Designing a minibinder against a bacterial cupin

Our target is a bacterial cupin, a member of a family built around a small beta barrel. The site combines an exposed strand edge, a hydrophobic patch and several acidic loops.

The target sequence is: MRANLFADIPGVLAEERFDTLVEGSAFRLERIVSTGQATPPGEWLVQSRAEWVAVLAGSAAVRFEDERDESELRPGDWLYIAANRRHRVEWTDVERPTVWLALHFDAADATP

We start from this 79-residue minibinder: QRARRRARRLARFRLYGTRPRTRPIGNGRRVAYQRLYVERGGKRLERDVAVEYPADDVAARREKIREEWEELAEELEAQ

Co-folded model of the target and the binder:
């Protein structure tokens, strides 16, 4: 049965929406929809799983704690976020929804 | 006033967490799931939390999460 990653995209959300597409014991593939949400000042994101994440619509910026500059993502751009690497979402597009496709997975020797 | 005291206490720590995932639970309320971390001086603690809040009051969710960070920070200092 075919599905579409751009189906049922809300135009405005109070908080980001996460939809699990496929998951197993070692991975989770999810769609994320953002409508302007960003990591609040003074906070950082971290997770124990590695993440491959692409922007399919909209736009966003991600900054790693160990880098000076943010990475801006437009549709088609992707990032690899190593397990335990601290980062933040600096902004997501305020004029149109941002659709992300994210794969979280257990990688061998993922911790530093 | 409580928020200001909390902000000063928490500023001594590095605050990390997973991206908040939320879902509705009926009666105009939602639940948020996060793994929270606090770090200071090379030491770190973490806790999985689930906090319930009114769907139209995201500020209440943020306040509850900061309370969880504060509790975790107190545990870290007690070690």
């Amino acid at each position: 049965m075919r599905a579409n990653l751009f189906a049922d995209i809300p135009g405005v959300l109070a908080e980001e929406r996460f939809d699990t597409l496929v998951e197993g014991s070692a991975f989770r593939l999810e769609r994320i929809v953002s409508t302007g949400q960003a990591t609040p000042p003074g906070e950082w994101l971290v997770q124990s799983r590695a993440e491959w994440v692409a922007v399919l619509a909209g736009s966003a910026a991600v900054r790693f704690e160990d880098e000076r500059d943010e990475s801006e993502l437009r549709p088609g751009d992707w990032l690899y976020i190593a397990a335990n690497r601290r980062h933040r979402v600096e902004w997501t597009d305020v004029e149109r929804p941002t659709v992300w496709l994210a794969l979280h997975f257990d990688a061998a020797d993922a911790t530093p | 006033q409580r928020a200001r005291r909390r902000a000063r206490r928490l500023a001594r720590f590095r605050l990390y967490g997973t991206r908040p995932r939320t879902r509705p639970i009926g009666n105009g309320r939602r639940v948020a799931y996060q793994r929270l971390y606090v770090e200071r001086g090379g030491k770190r603690l973490e806790r999985d939390v689930a906090v319930e809040y009114p769907a139209d009051d995201v500020a209440a969710r943020r306040e509850k999460i900061r309370e969880e960070w504060e509790e975790l920070a107190e545990e870290l200092e007690a070690q």

All the structures and binding outcomes here come from a structure prediction model, and none has been measured.

In the starting complex, the binder's first strand pairs with the target's strand edge: Leu15 and Gly17 form backbone hydrogen bonds to target Trp44, and Gly17 also to Val46. Between them, binder Tyr16 lies against Trp44 and Arg86. Nearby, binder Arg19 and Arg21 reach target Phe18, while the binder's second helix meets the loops carrying Glu15 and Glu43. Each variant is made from the best design so far, which we call the baseline.

We begin with P20L + Y53A, which is predicted to destabilize the complex greatly. Binder Tyr53, in the fourth strand, rests against target Glu15 and hydrogen-bonds to it. Alanine keeps neither contact, and the binder shifts its pose. Loop position 20 only grazes target Phe18 either way. Losing the tyrosine is a plausible cause, though removing proline could also loosen the loop.

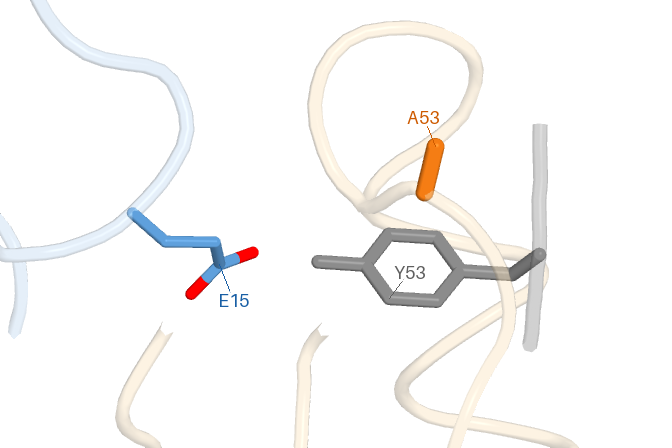
Y53A beside target Glu15; close-ups show the old side chain in gray, the new in orange and target residues in blue. Each close-up shows one of several predicted models, with close polar atoms joined by dashes; a bond that most other predictions lack is treated as absent in the text.

Y16L + R21F + E39Q comes out far behind in the prediction, and the model cannot place the binder reliably. Leucine lacks Tyr16's capacity to hydrogen-bond with target Glu65 and Arg86. The other edits remove the charges behind two salt bridges, binder Arg21 to target Glu30 and binder Glu39 to target Arg86. Any of these losses could matter.

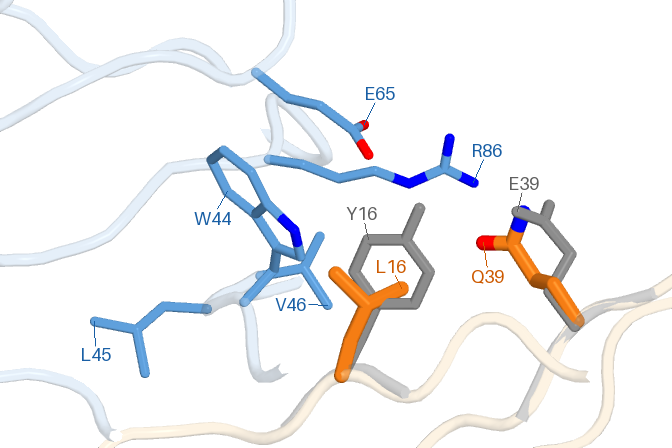
Y16L and E39Q overlaid on the baseline pose, near target Trp44, Glu65 and Arg86.

With Y16R + T22K, the modelled interaction gets much weaker. Arginine trades the aromatic ring at 16 for a positive charge close to target Arg86, while Thr22, in the second strand, only brushes target Glu15 in the baseline. Repulsion at 16 is a reasonable guess, but there is no dependable structure to check.

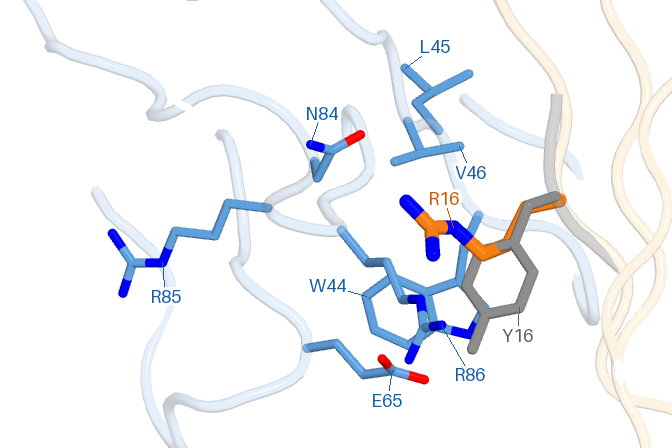
Y16R overlaid on the baseline pose, near target Trp44, Glu65 and Arg86.

Y16D + R61E is far less likely to bind, by the model, and the binder's position is again uncertain. Aspartate is probably too short to cover target Trp44 as tyrosine does. In the second helix, Arg61 forms a salt bridge with target Glu15, so reversing its charge could turn attraction into repulsion.

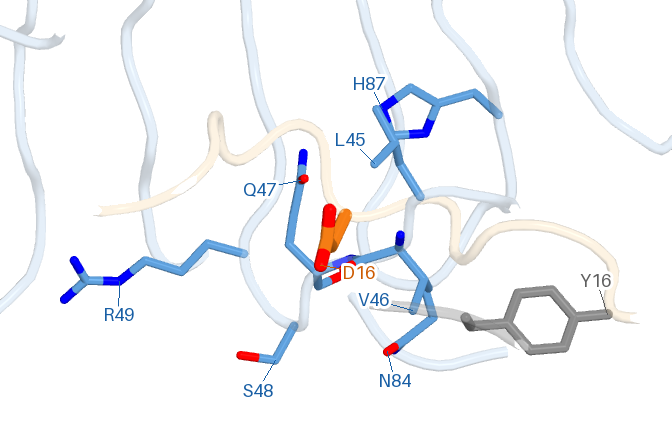
Y16D overlaid on the baseline pose, near target Leu45, Val46 and Gln47.

R19F + R61Y is predicted to diminish binding sharply, leaving no trustworthy pose. Binder Arg19 does two jobs from its loop: it pairs with target Glu16 and lies against Phe18, Ile32 and Leu45. Phenylalanine offers a hydrophobic surface but no charge, and tyrosine at 61 likewise cannot form a salt bridge to target Glu15.

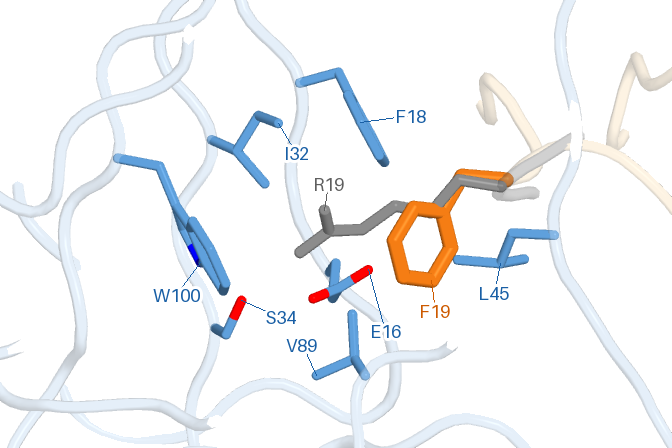
R19F overlaid on the baseline pose, among target Glu16, Phe18, Ile32 and Leu45.

T22S + Y37I + D56G comes out ahead in the prediction and becomes the baseline. Serine skims target Glu15 just as threonine did. In the third strand, isoleucine makes lighter contact with target Val46 than tyrosine made. Loop position 56, previously without a lasting contact, now brushes target Ala14 and Glu15. Removing a negative charge near that acidic loop may help, but we cannot credit any single edit.

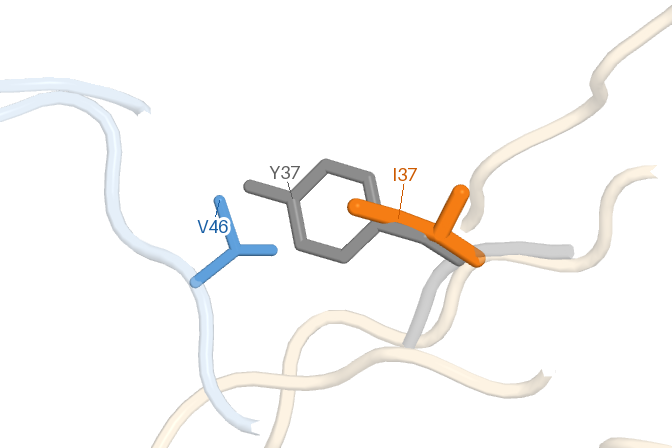
Y37I beside target Val46.

From this baseline, P20G + R66V is predicted to destabilize the complex severely, and no clear pose emerges. Valine cannot keep the salt bridge from the binder's second helix to target Glu43. Pro20 hardly contacts the target, but glycine might unsettle the loop between Arg19 and Arg21.

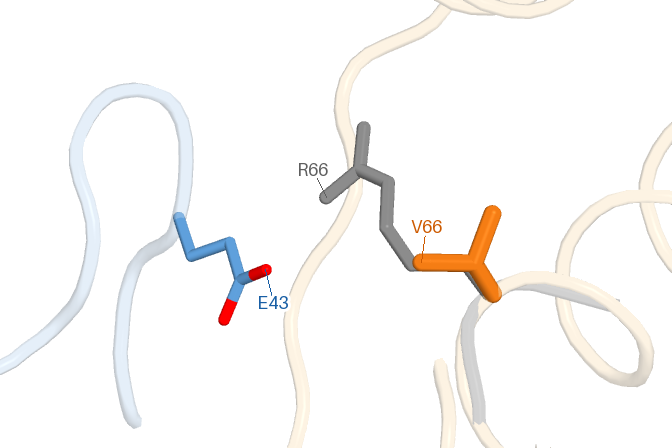
R66V overlaid on the baseline pose, beside target Glu43.

For L15N + R61F, the modelled interaction is much weaker, with the binder's placement unresolved. Leu15 bonds to target Trp44 through its backbone, which asparagine could also do, although asparagine is generally less suited to strands. Phenylalanine at 61 once more gives up the charge that pairs with target Glu15.

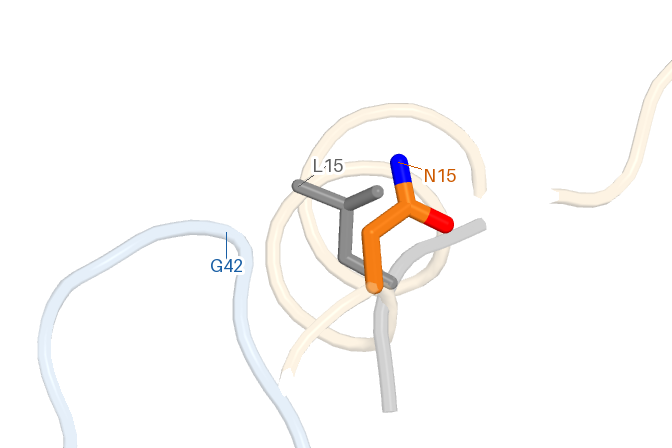
L15N overlaid on the baseline pose, beside target Gly42.

R19G + S22D falls far behind in the prediction, without a reliable structure. Glycine removes the whole side chain that spans target Glu16 and the hydrophobic patch around Phe18. Aspartate at 22 may add to the cost by bringing negative charge toward target Glu15.

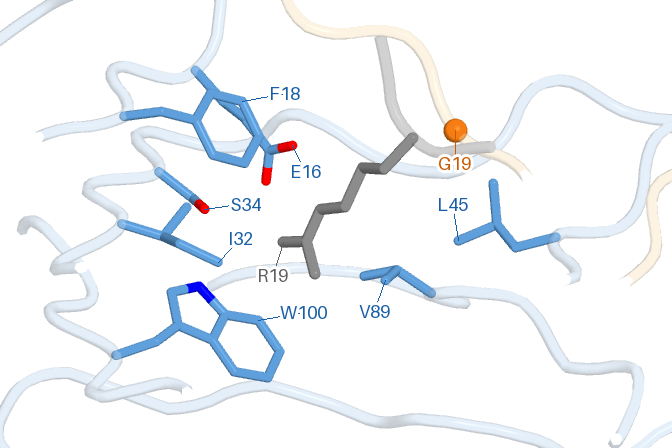
R19G overlaid on the baseline pose, among target Glu16, Phe18, Ile32 and Leu45.

Y16H + R66K is less likely to bind, by the model, though the drop is smaller and we can inspect the contacts. Histidine still lies against target Trp44 and Arg86 and hydrogen-bonds to Arg86, but it loses tyrosine's contact and hydrogen bond with Glu65. Lysine keeps the charge at 66 yet forms no steady link to target Glu43. Both replacements are shorter, which suggests that reach matters as well as chemical type.

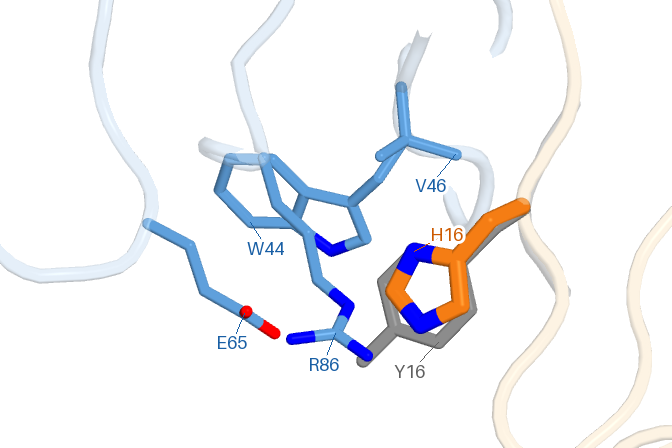
Y16H among target Trp44, Val46, Glu65 and Arg86.

R21L + E39D + W69R is predicted to diminish binding greatly, and the pose becomes uncertain. In this baseline, binder Arg21 leans on target Phe18, pairs with Glu30 and hydrogen-bonds to His104; leucine can supply only the nonpolar part. Aspartate at 39 shortens the reach toward target Arg86, and arginine at 69 replaces the broad ring resting against target Glu43.

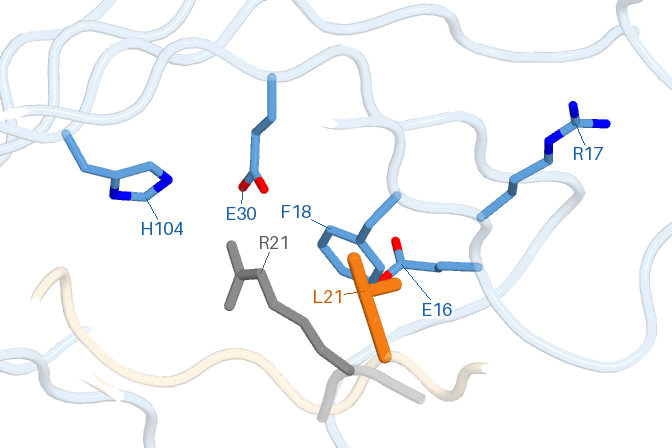
R21L overlaid on the baseline pose, near target Phe18, Glu30 and His104.

With L15N + R19F + G56K, the modelled interaction again weakens greatly, and the binder finds no settled position. The first two edits return with new partners, raising the same concerns about the pairing strand and the lost salt bridge to target Glu16. Lysine at 56 could complement target Glu15, but any such benefit does not rescue this combination.

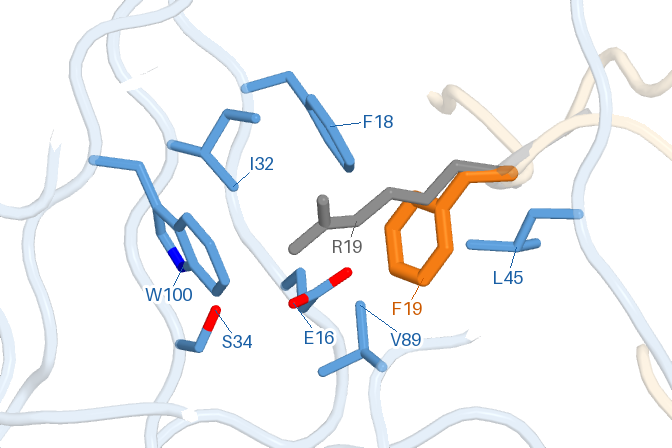
R19F overlaid on the baseline pose, with target Glu16, Phe18, Leu45 and Trp100.

Y16R + E39Q + G56L comes out far behind in the prediction. Together, the first two edits put a positive charge near target Arg86 and remove its negative partner, while leucine adds bulk near target Ala14 and Glu15. An unfavorable charge balance is plausible, although the model gives no credible pose to confirm it.

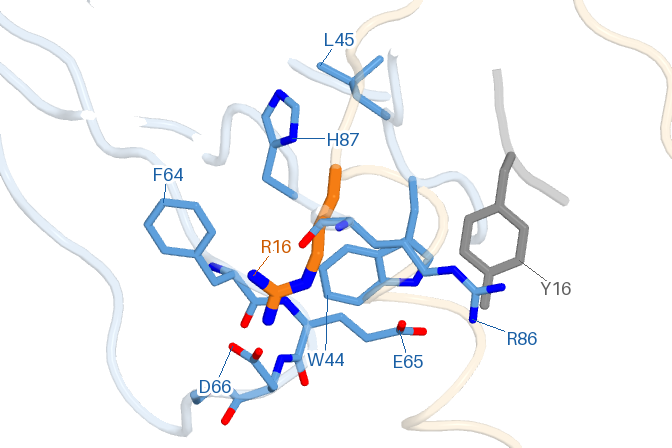
Y16R overlaid on the baseline pose, near target Trp44, Glu65 and Arg86.

Q1N + F13Y is predicted to boost binding, and we carry both edits into the baseline. Position 1 is the binder's amino terminus, and position 13 sits just before its first strand. Neither holds a steady contact with the target before or after, so the contacts do not explain this gain.

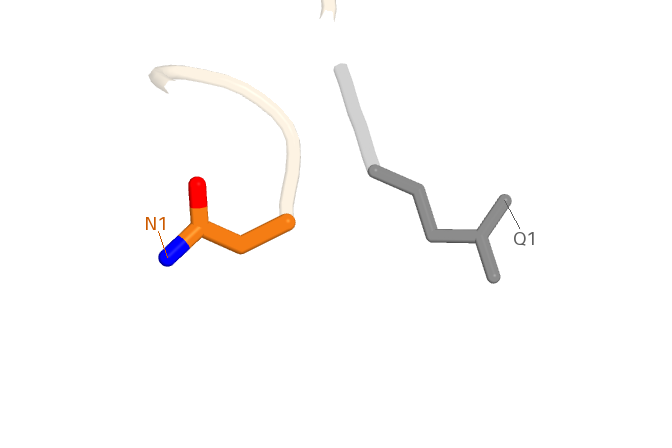
Q1N, with no target residue close enough to draw.

Y16Q + S22R + W69H is far less likely to bind, by the model, and its placement is doubtful. Glutamine can hydrogen-bond but lacks the ring that lies against target Trp44, Glu65 and Arg86. Histidine offers target Glu43 less surface than tryptophan does. Arginine at 22 might attract target Glu15, yet the variant as a whole shows no benefit.

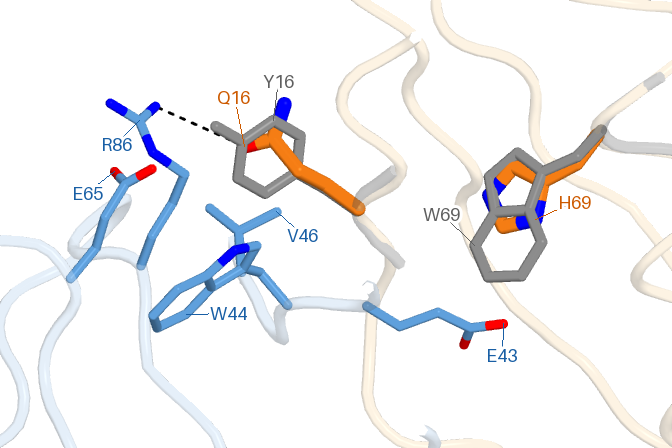
Y16Q and W69H with target Glu43, Trp44, Glu65 and Arg86.

L15M + G17L + R30F is predicted to destabilize the complex greatly. The backbone hydrogen bonds to target Trp44 and Val46 survive, and both Met15 and Leu17 gain contact with target Glu43. However, position 30 in the third strand loses its faint contact with target Glu15, and binder Tyr53 no longer rests against that residue. Added bulk on the pairing strand may disturb the fit elsewhere, though R30F could also be responsible.

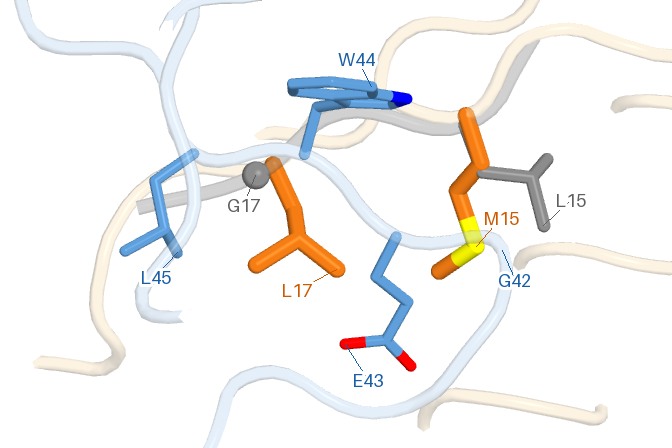
G17L and L15M beside target Gly42, Glu43, Trp44 and Leu45.

The best design overall is therefore the one carrying Q1N + F13Y + T22S + Y37I + D56G. It comes out ahead of the start in the prediction, with a confidently modelled interface.

Its sequence is: NRARRRARRLARYRLYGTRPRSRPIGNGRRVAYQRLIVERGGKRLERDVAVEYPAGDVAARREKIREEWEELAEELEAQ

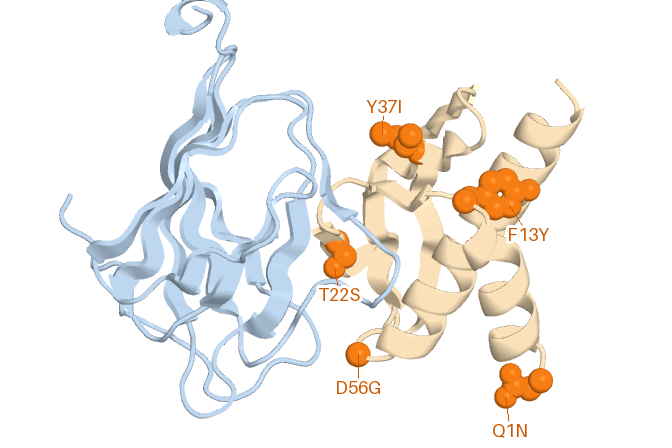
The whole final complex, with the target pale blue, the binder pale orange and side chains that differ from the start as orange spheres.

So what does this target want? Because edits always come in groups, the lessons for single positions are inferences. The predictions favor a binder strand paired with target Trp44 and Val46, with Leu15 and Gly17 retained. At binder position 16 they favor tyrosine, whose ring meets target Trp44 and Arg86 and whose hydroxyl can reach Glu65. Every variant replacing it falls behind, least so the one with histidine, another aromatic ring.

Around that strand, the predictions favor long, complementary charges: binder Arg19, Arg21, Arg61 and Arg66 facing target Glu16, Glu30, Glu15 and Glu43 respectively, and binder Glu39 facing target Arg86. Arg19 and Arg21 also cover target Phe18. Binder Tyr53 and Val58 lie against the target's Glu15 loop, and Trp69 against Glu43, while position 37 tolerates giving up its ring.

The changes to avoid, by the model, are neutralizing, reversing or shortening those charged side chains, shrinking the aromatics at 16, 53 and 69, replacing Pro20, and crowding the pairing strand. The predicted gains come from edits at the margins that leave this central network in place.